Researcher: The target is an RCK N-terminal domain-containing protein: MLIFGHPLINMQKFSHYKNIFIKTNVNCFDYNEQNIKSAKEEKVDFAIYVKNDDEVLLSNALGAKYILIEDENLAKIASKMAEFYMFDSKILFLLDNLENNLKKAYELSVDGVCLKSHIRQS

The starting binder is a nanobody, numbered sequentially along its chain: EVKLVESGGGLVQPGGSLRLSCAASGFTSSISVMGWYRQTPGKQRDLVADIFRSITIRYGDSVKGRFTISRDNTKNTVYLQMNSLKPEDTAVYYCARWDFTADRLEDYWGQGTQVTVSS

A model of the two together, with the target as the first chain:
Amino acid sequence: MLIFGHPLINMQKFSHYKNIFIKTNVNCFDYNEQNIKSAKEEKVDFAIYVKNDDEVLLSNALGAKYILIEDENLAKIASKMAEFYMFDSKILFLLDNLENNLKKAYELSVDGVCLKSHIRQS
Amino acid sequence: EVKLVESGGGLVQPGGSLRLSCAASGFTSSISVMGWYRQTPGKQRDLVADIFRSITIRYGDSVKGRFTISRDNTKNTVYLQMNSLKPEDTAVYYCARWDFTADRLEDYWGQGTQVTVSS
């Protein structure tokens, strides 16, 4: 299981995309095909906040490195879609804190978790 | 009750075309993949094509470029347009549906339709 945001676990940094991509980070934004196209043209890593199953499938098909999910039921569905379609994208469940939530993440069958605080405001 | 009904199979000469249809009824889930698998005697079912909603996701390698899957959500029907048919495309073609819920992945299958490509 991937864990983003533990102080003792060294993982790639995430940042909210506003108007400039950070080449060393995973650039995070809501599903938006213009932003996806731009991220692919600049060859930067990106992650997508998804709100529904269409966005889950399209985010993988369009080359997102991570798919960020806050809704528990969507995460369960996305994990099944990822196994069915053999996603290259990794499914990350968004958490406020790690304590008492890692068991839930295992039960969702996601690829990992990401603390919301790990995603830096720009 | 849920039901998948295939149609459009038959006998066709090499190089010909067929269009398969699969009508779905009784399903309440909107999160579904529908598609086509084929089987020859003594072999496992092979993926031909599947589609999620109106987005084409994948084709089997042997049919890519010759077959096109599409979906009409207003009729709950999935189509497989088969062009440039070859004798090795001869098989029973099954409509399949996979419903994704938070609790489980459920699969449903039609009874199959025979496609025969022969001179």

Modeller: All structures and outcomes here are computed rather than measured, with each effect drawn from a comparison of predicted interfaces.

Researcher: My colleague thinks F52Y/W98H binds more poorly than the starting design. Is that so?

Modeller: Yes, predicted binding is far weaker. In the starting design, binder F52 rests against target D53, L57 and M81, and binder W98 against target F84. The swaps add a hydroxyl to one ring and make the other smaller and more polar. The variant has no reliable placement on the target, so its contacts cannot explain the loss.

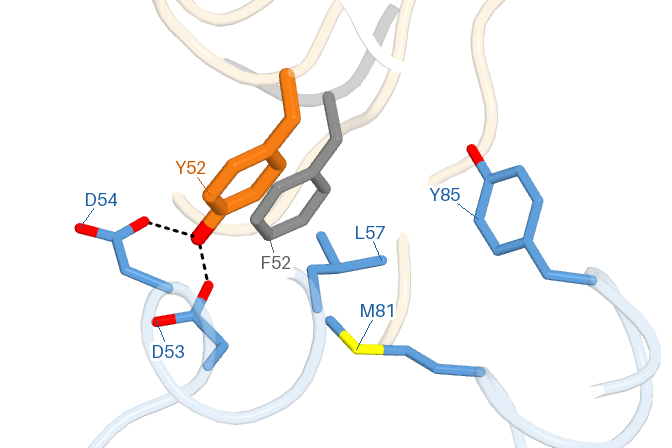
Binder swap F52Y beside target D53, D54, L57, M81 and Y85, with the old side chain gray, the new one orange and target residues blue. Each close-up shows one of several predicted models, with close polar atoms joined by dashes; some don't hold up in repeat predictions, and the text doesn't count them.

Researcher: Tighter or looser binding after D50L/I57V?

Modeller: Much looser, as modelled. Binder D50 only grazes target F84 and Y85, while binder I57 lies against target L57 and Y85. Leucine removes a charge and valine shortens a hydrophobic side chain. Either could matter, but no dependable bound structure emerges.

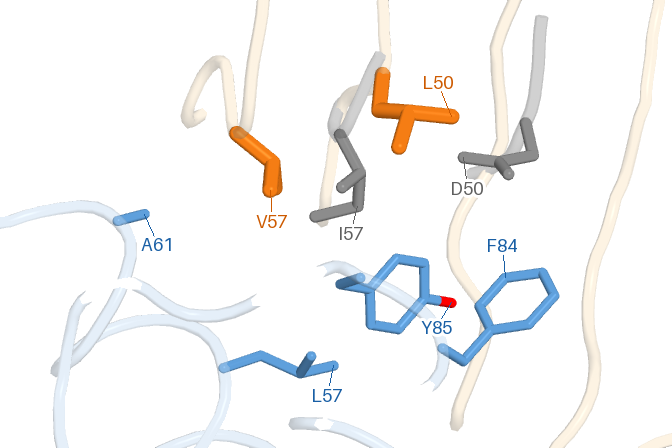
Binder swaps I57V and D50L near target L57, A61, F84 and Y85.

Researcher: What happens to binding in the I31W/A102D variant?

Modeller: It is predicted to drop sharply, leaving the binder's position uncertain. Binder I31, in CDR1, contacts target D53 and I77. Binder A102, in CDR3, sits against target N73 and K76 and makes a backbone hydrogen bond to K80. Tryptophan may be too bulky, or aspartate may be costly to bury despite the nearby lysines.

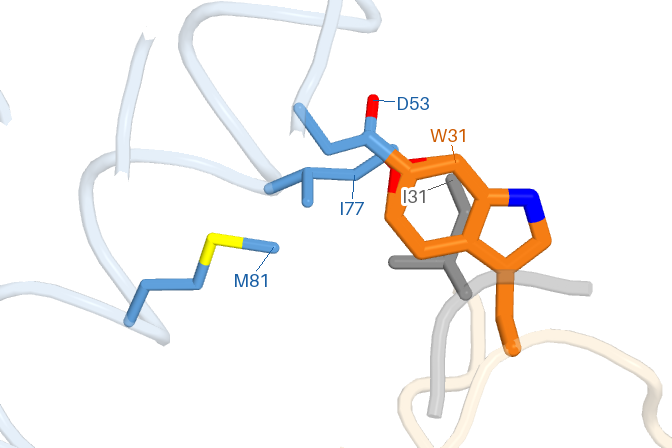
Binder swap I31W beside target D53, I77 and M81.

Researcher: How would I31T/R104A change the interaction?

Modeller: It would strengthen it, by prediction, and this variant becomes the current lead. Binder T31 gives up target I77 but stays against D53 and now hydrogen-bonds to it. A small hydroxyl side chain plausibly suits that carboxylate better than a hydrocarbon does. Binder position 104 only brushes target K80 before and after, though removing a positive charge near lysine may also help.

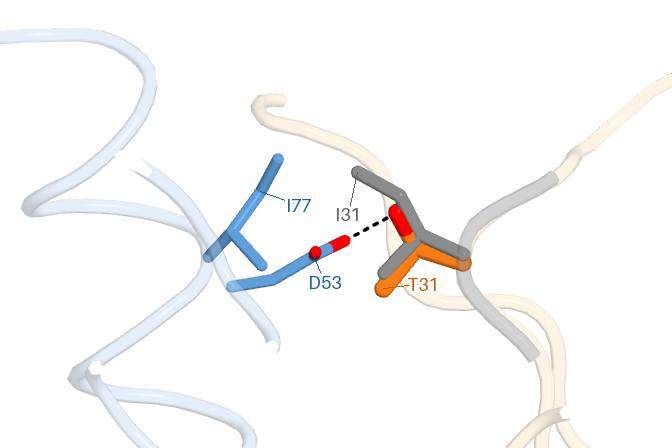
Binder swap I31T beside target D53 and I77.

Researcher: Give a verdict on V33T/I57T/W98H: tighter, looser or the same?

Modeller: Far looser than the current lead, in the prediction. Binder position 33 trades packing against target F84 and Y85 for a hydrogen bond to Y85. Binder position 57 lets go of target L57 and Y85, while binder H98 still meets target F84. The new hydrogen bond apparently cannot make up for the combined loss of nonpolar surface.

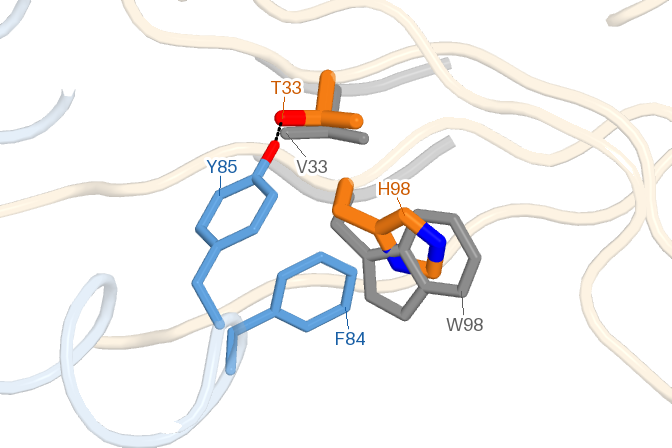
Binder swaps V33T and W98H with target F84 and Y85.

Researcher: Is I55Y/W98L/T101E weaker than the current lead, as my colleague suspects?

Modeller: Yes, it is computed to be much weaker, with no trustworthy bound arrangement. In the lead, binder I55 nestles against target L57 and L58, binder W98 meets target F84, and binder T101 skims target I77 and K80. Tyrosine might crowd the leucines, or losing the ring at 98 might hurt. The added charge cannot be excluded either.

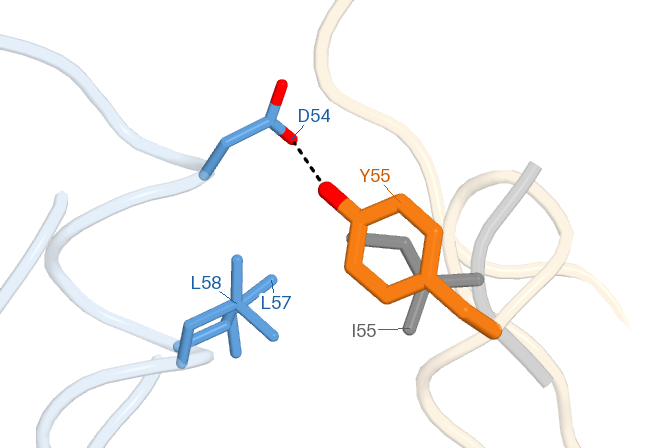
Binder swap I55Y near target D54, L57 and L58.

Researcher: Tighter or looser after T31K/A104W?

Modeller: Far looser is the prediction, and the new contacts are unclear. Lysine removes the binder hydroxyl that bonds to target D53, and tryptophan adds bulk where alanine hardly reaches target K80. An opposite charge near D53 looks attractive, but lysine may be too long to use it.

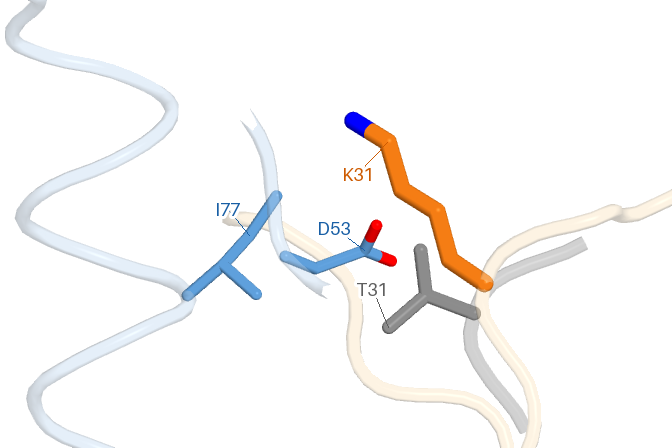
Binder swap T31K beside target D53 and I77.

Researcher: What happens to binding with R53Y/D103E/A104L?

Modeller: It is expected to fall steeply. In the lead, binder R53 in CDR2 forms salt bridges with target D53 and D54, which neutral tyrosine cannot do. Binder D103 lightly touches target K76 and K80, and binder A104 only K80. The lost charge is a reasonable suspect, but three swaps come together and the variant cannot be placed with confidence.

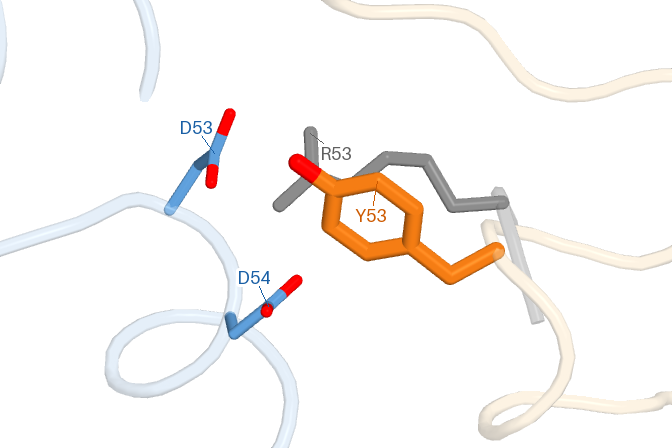
Binder swap R53Y, laid onto the earlier design's pose, with target D53 and D54.

Researcher: How would V33I/I55G/I57T change the interaction?

Modeller: It would greatly weaken it, as modelled, with no settled binding geometry. In the lead, binder V33, I55 and I57 together cover target L57, L58, F84 and Y85. Glycine removes a side chain, threonine adds polarity and isoleucine needs more room than valine, so the fit to this hydrophobic surface probably suffers.

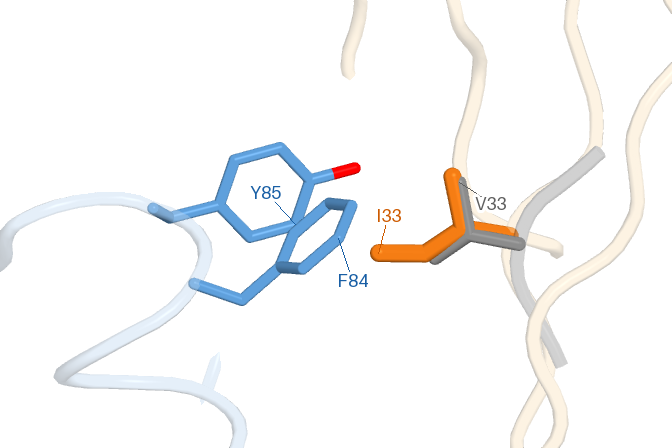
Binder swap V33I beside target F84 and Y85.

Researcher: Your verdict on F52Y/T56I/W98H: tighter, looser or the same?

Modeller: Tighter by prediction, making it the current lead. Binder Y52 keeps phenylalanine's contacts with target D54, L57 and M81, leaves D53, and gains a hydrogen bond to D54. Binder I56 brushes target L57, L58, A61 and Y85, where threonine makes no lasting contact, and binder H98 stays on target F84. Meanwhile, binder R53 loses its bridge to target D53, and binder I57 comes off target L57 and Y85.

F52Y/W98H fares badly in the starting design, so its effect seems to depend on I56, the inherited I31T/R104A, or both.

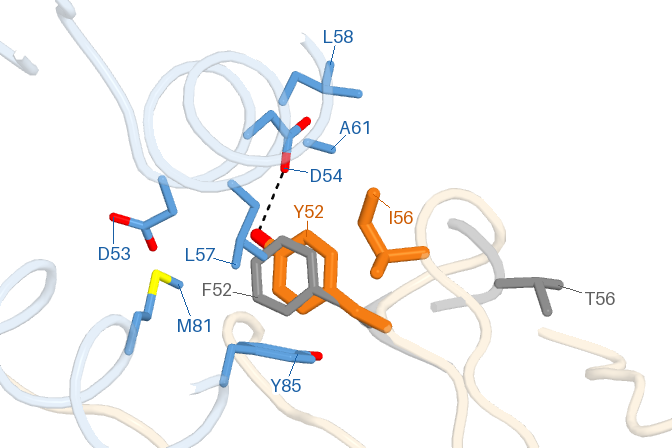
Binder swaps F52Y and T56I among target D53, D54, L57, L58, A61, M81 and Y85.

Researcher: My colleague expects R58E/A102M to bind more poorly than this lead. Do you agree?

Modeller: Yes, predicted binding is weaker. Binder position 58 stays against target Y85 despite its reversed charge, and binder I56 now presses on Y85 too. Binder M102 keeps target N73 and the backbone bond to K80, exchanging K76 for I77. These contacts do not readily explain the decline.

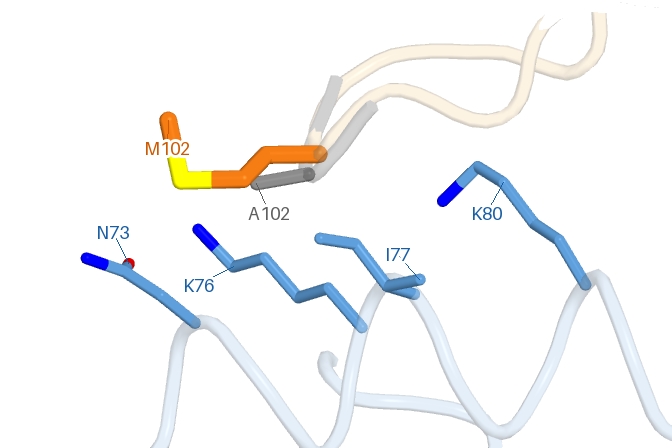
Binder swap A102M near target N73, K76, I77 and K80.

Researcher: Tighter or looser after D50G/R53S?

Modeller: Much looser, as computed, with no credible docked position. In the lead, binder D50 scarcely reaches target F84, while binder R53 lies against target D54 and forms a salt bridge with it. Serine is short and uncharged, which again suggests that the positive charge matters, although glycine at 50 could also unsettle the binder.

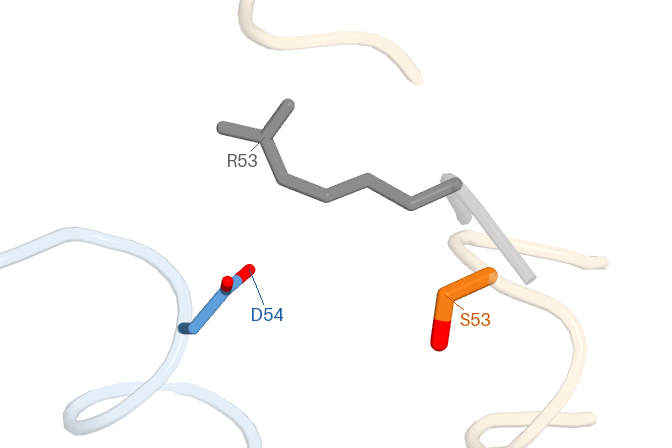
Binder swap R53S beside target D54.

Researcher: What happens to binding in the T31K/I56E variant?

Modeller: Modelled binding goes far down. Binder K31 only grazes target D53, losing threonine's hydrogen bond and close fit. Binder position 56 goes from light contacts to resting on target L57, and binder I55 picks up target D54. The lost bond and a carboxylate against leucine could both outweigh the added contact.

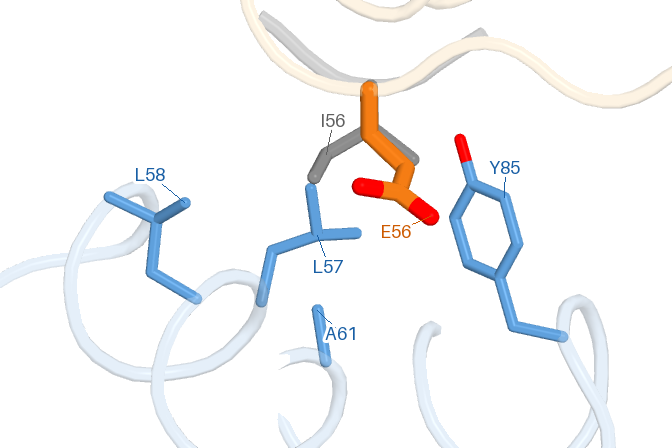
Binder swap I56E near target L57, L58, A61 and Y85.

Researcher: How would F100L/T101E/A102D change the interaction?

Modeller: It is predicted to weaken it severely, leaving no reliable complex. In the lead, binder F100 spans target K80, M81 and F84, binder T101 skims target I77 and K80, and binder A102 fits against target N73 and K76. Two new acids might seem to complement the lysines, but this patch may prefer an aromatic ring and a small neutral neighbour.

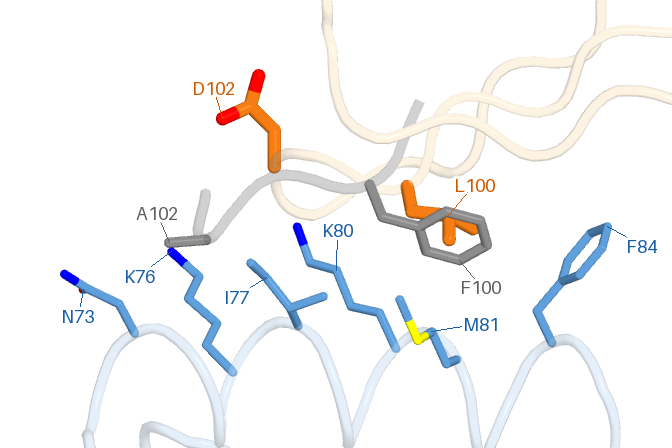
Binder swaps F100L and A102D with target N73, K76, I77, K80, M81 and F84.

Researcher: Give a verdict on V33I/R58M: tighter, looser or the same?

Modeller: Far looser, in the prediction. Binder I33 keeps target Y85 but loses F84, and binder M58 contacts Y85 as arginine does. Binder D50 and I57 gain contact with target Y85, including a hydrogen bond from D50, yet binder T31 loses both its bond and its packing with target D53. The binder may be shifting toward Y85 at the expense of other anchors.

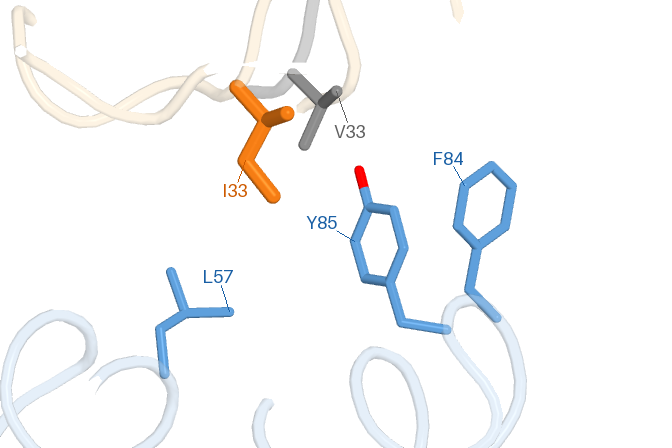
Binder swap V33I near target L57, F84 and Y85.

Researcher: Does Y52F/I55G bind more poorly than the current lead, as my colleague believes?

Modeller: Yes, far more poorly, as modelled. Binder F52 loses the hydrogen bond and the contacts with target D54 and M81, lying against L57 and Y85. Glycine at binder 55 gives up target L58. Binder V33 also leaves target F84, while binder F100 and L105 pick up target Y85 and F84, respectively. That rearrangement apparently cannot replace the two CDR2 anchors.

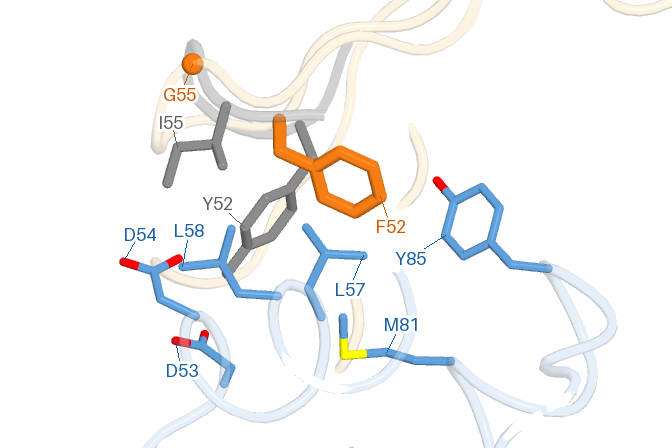
Binder swaps Y52F and I55G among target D53, D54, L57, L58, M81 and Y85.

Researcher: Tighter or looser after R53K/D107T?

Modeller: Tighter by prediction, so it becomes the current lead. Binder K53 keeps arginine's packing and salt bridge with target D54, and binder I56 settles against target Y85. Binder position 107 has no steady contact before or after. Lysine evidently preserves the charge pairing, but the contacts do not reveal which swap brings the gain.

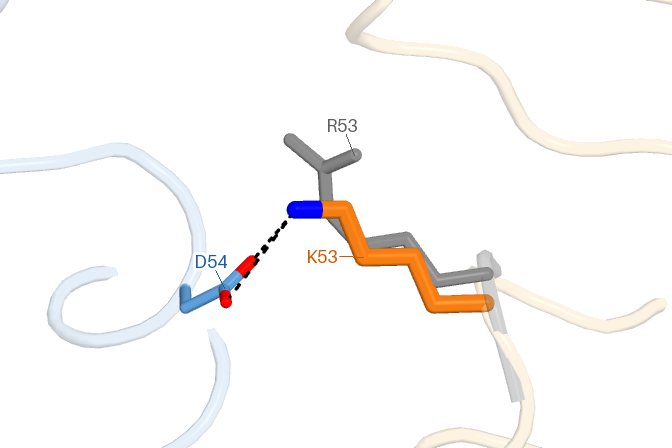
Binder swap R53K beside target D54.

Researcher: Which design is best overall?

Modeller: The one carrying I31T/F52Y/R53K/T56I/W98H/R104A/D107T, which has a confidently modelled interface and is predicted to bind far better than the start: EVKLVESGGGLVQPGGSLRLSCAASGFTSSTSVMGWYRQTPGKQRDLVADIYKSIIIRYGDSVKGRFTISRDNTKNTVYLQMNSLKPEDTAVYYCARHDFTADALETYWGQGTQVTVSS

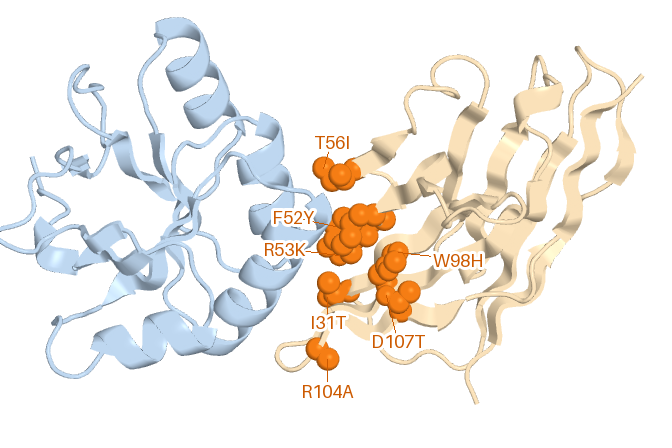
The whole final complex, with the target pale blue, the binder pale orange and side chains that differ from the start as orange spheres.

Researcher: What does this target want from a binder?

Modeller: The predictions favor polar partners for its two helical aspartates: threonine at binder 31 for target D53, and tyrosine at binder 52 plus a positive side chain at 53 for target D54.

The hydrophobic helical surface favors closely fitting side chains. Binder I55 meets target L58, binder I56 and R58 lie on target Y85, and binder V33 touches both F84 and Y85. In CDR3, the favored arrangement has a ring at 98 against target F84, phenylalanine at 100 across target K80, M81 and F84, and a small alanine at 102 with its backbone bonded to target K80.

The predictions disfavor variants with long or bulky residues at binder 31, replacements for V33, no positive charge at 53, glycine at 55, or acids at 56, 101 or 102. Every swap comes with others, so these preferences are inferences, and a pair that fares badly in one design can be part of an improvement in another.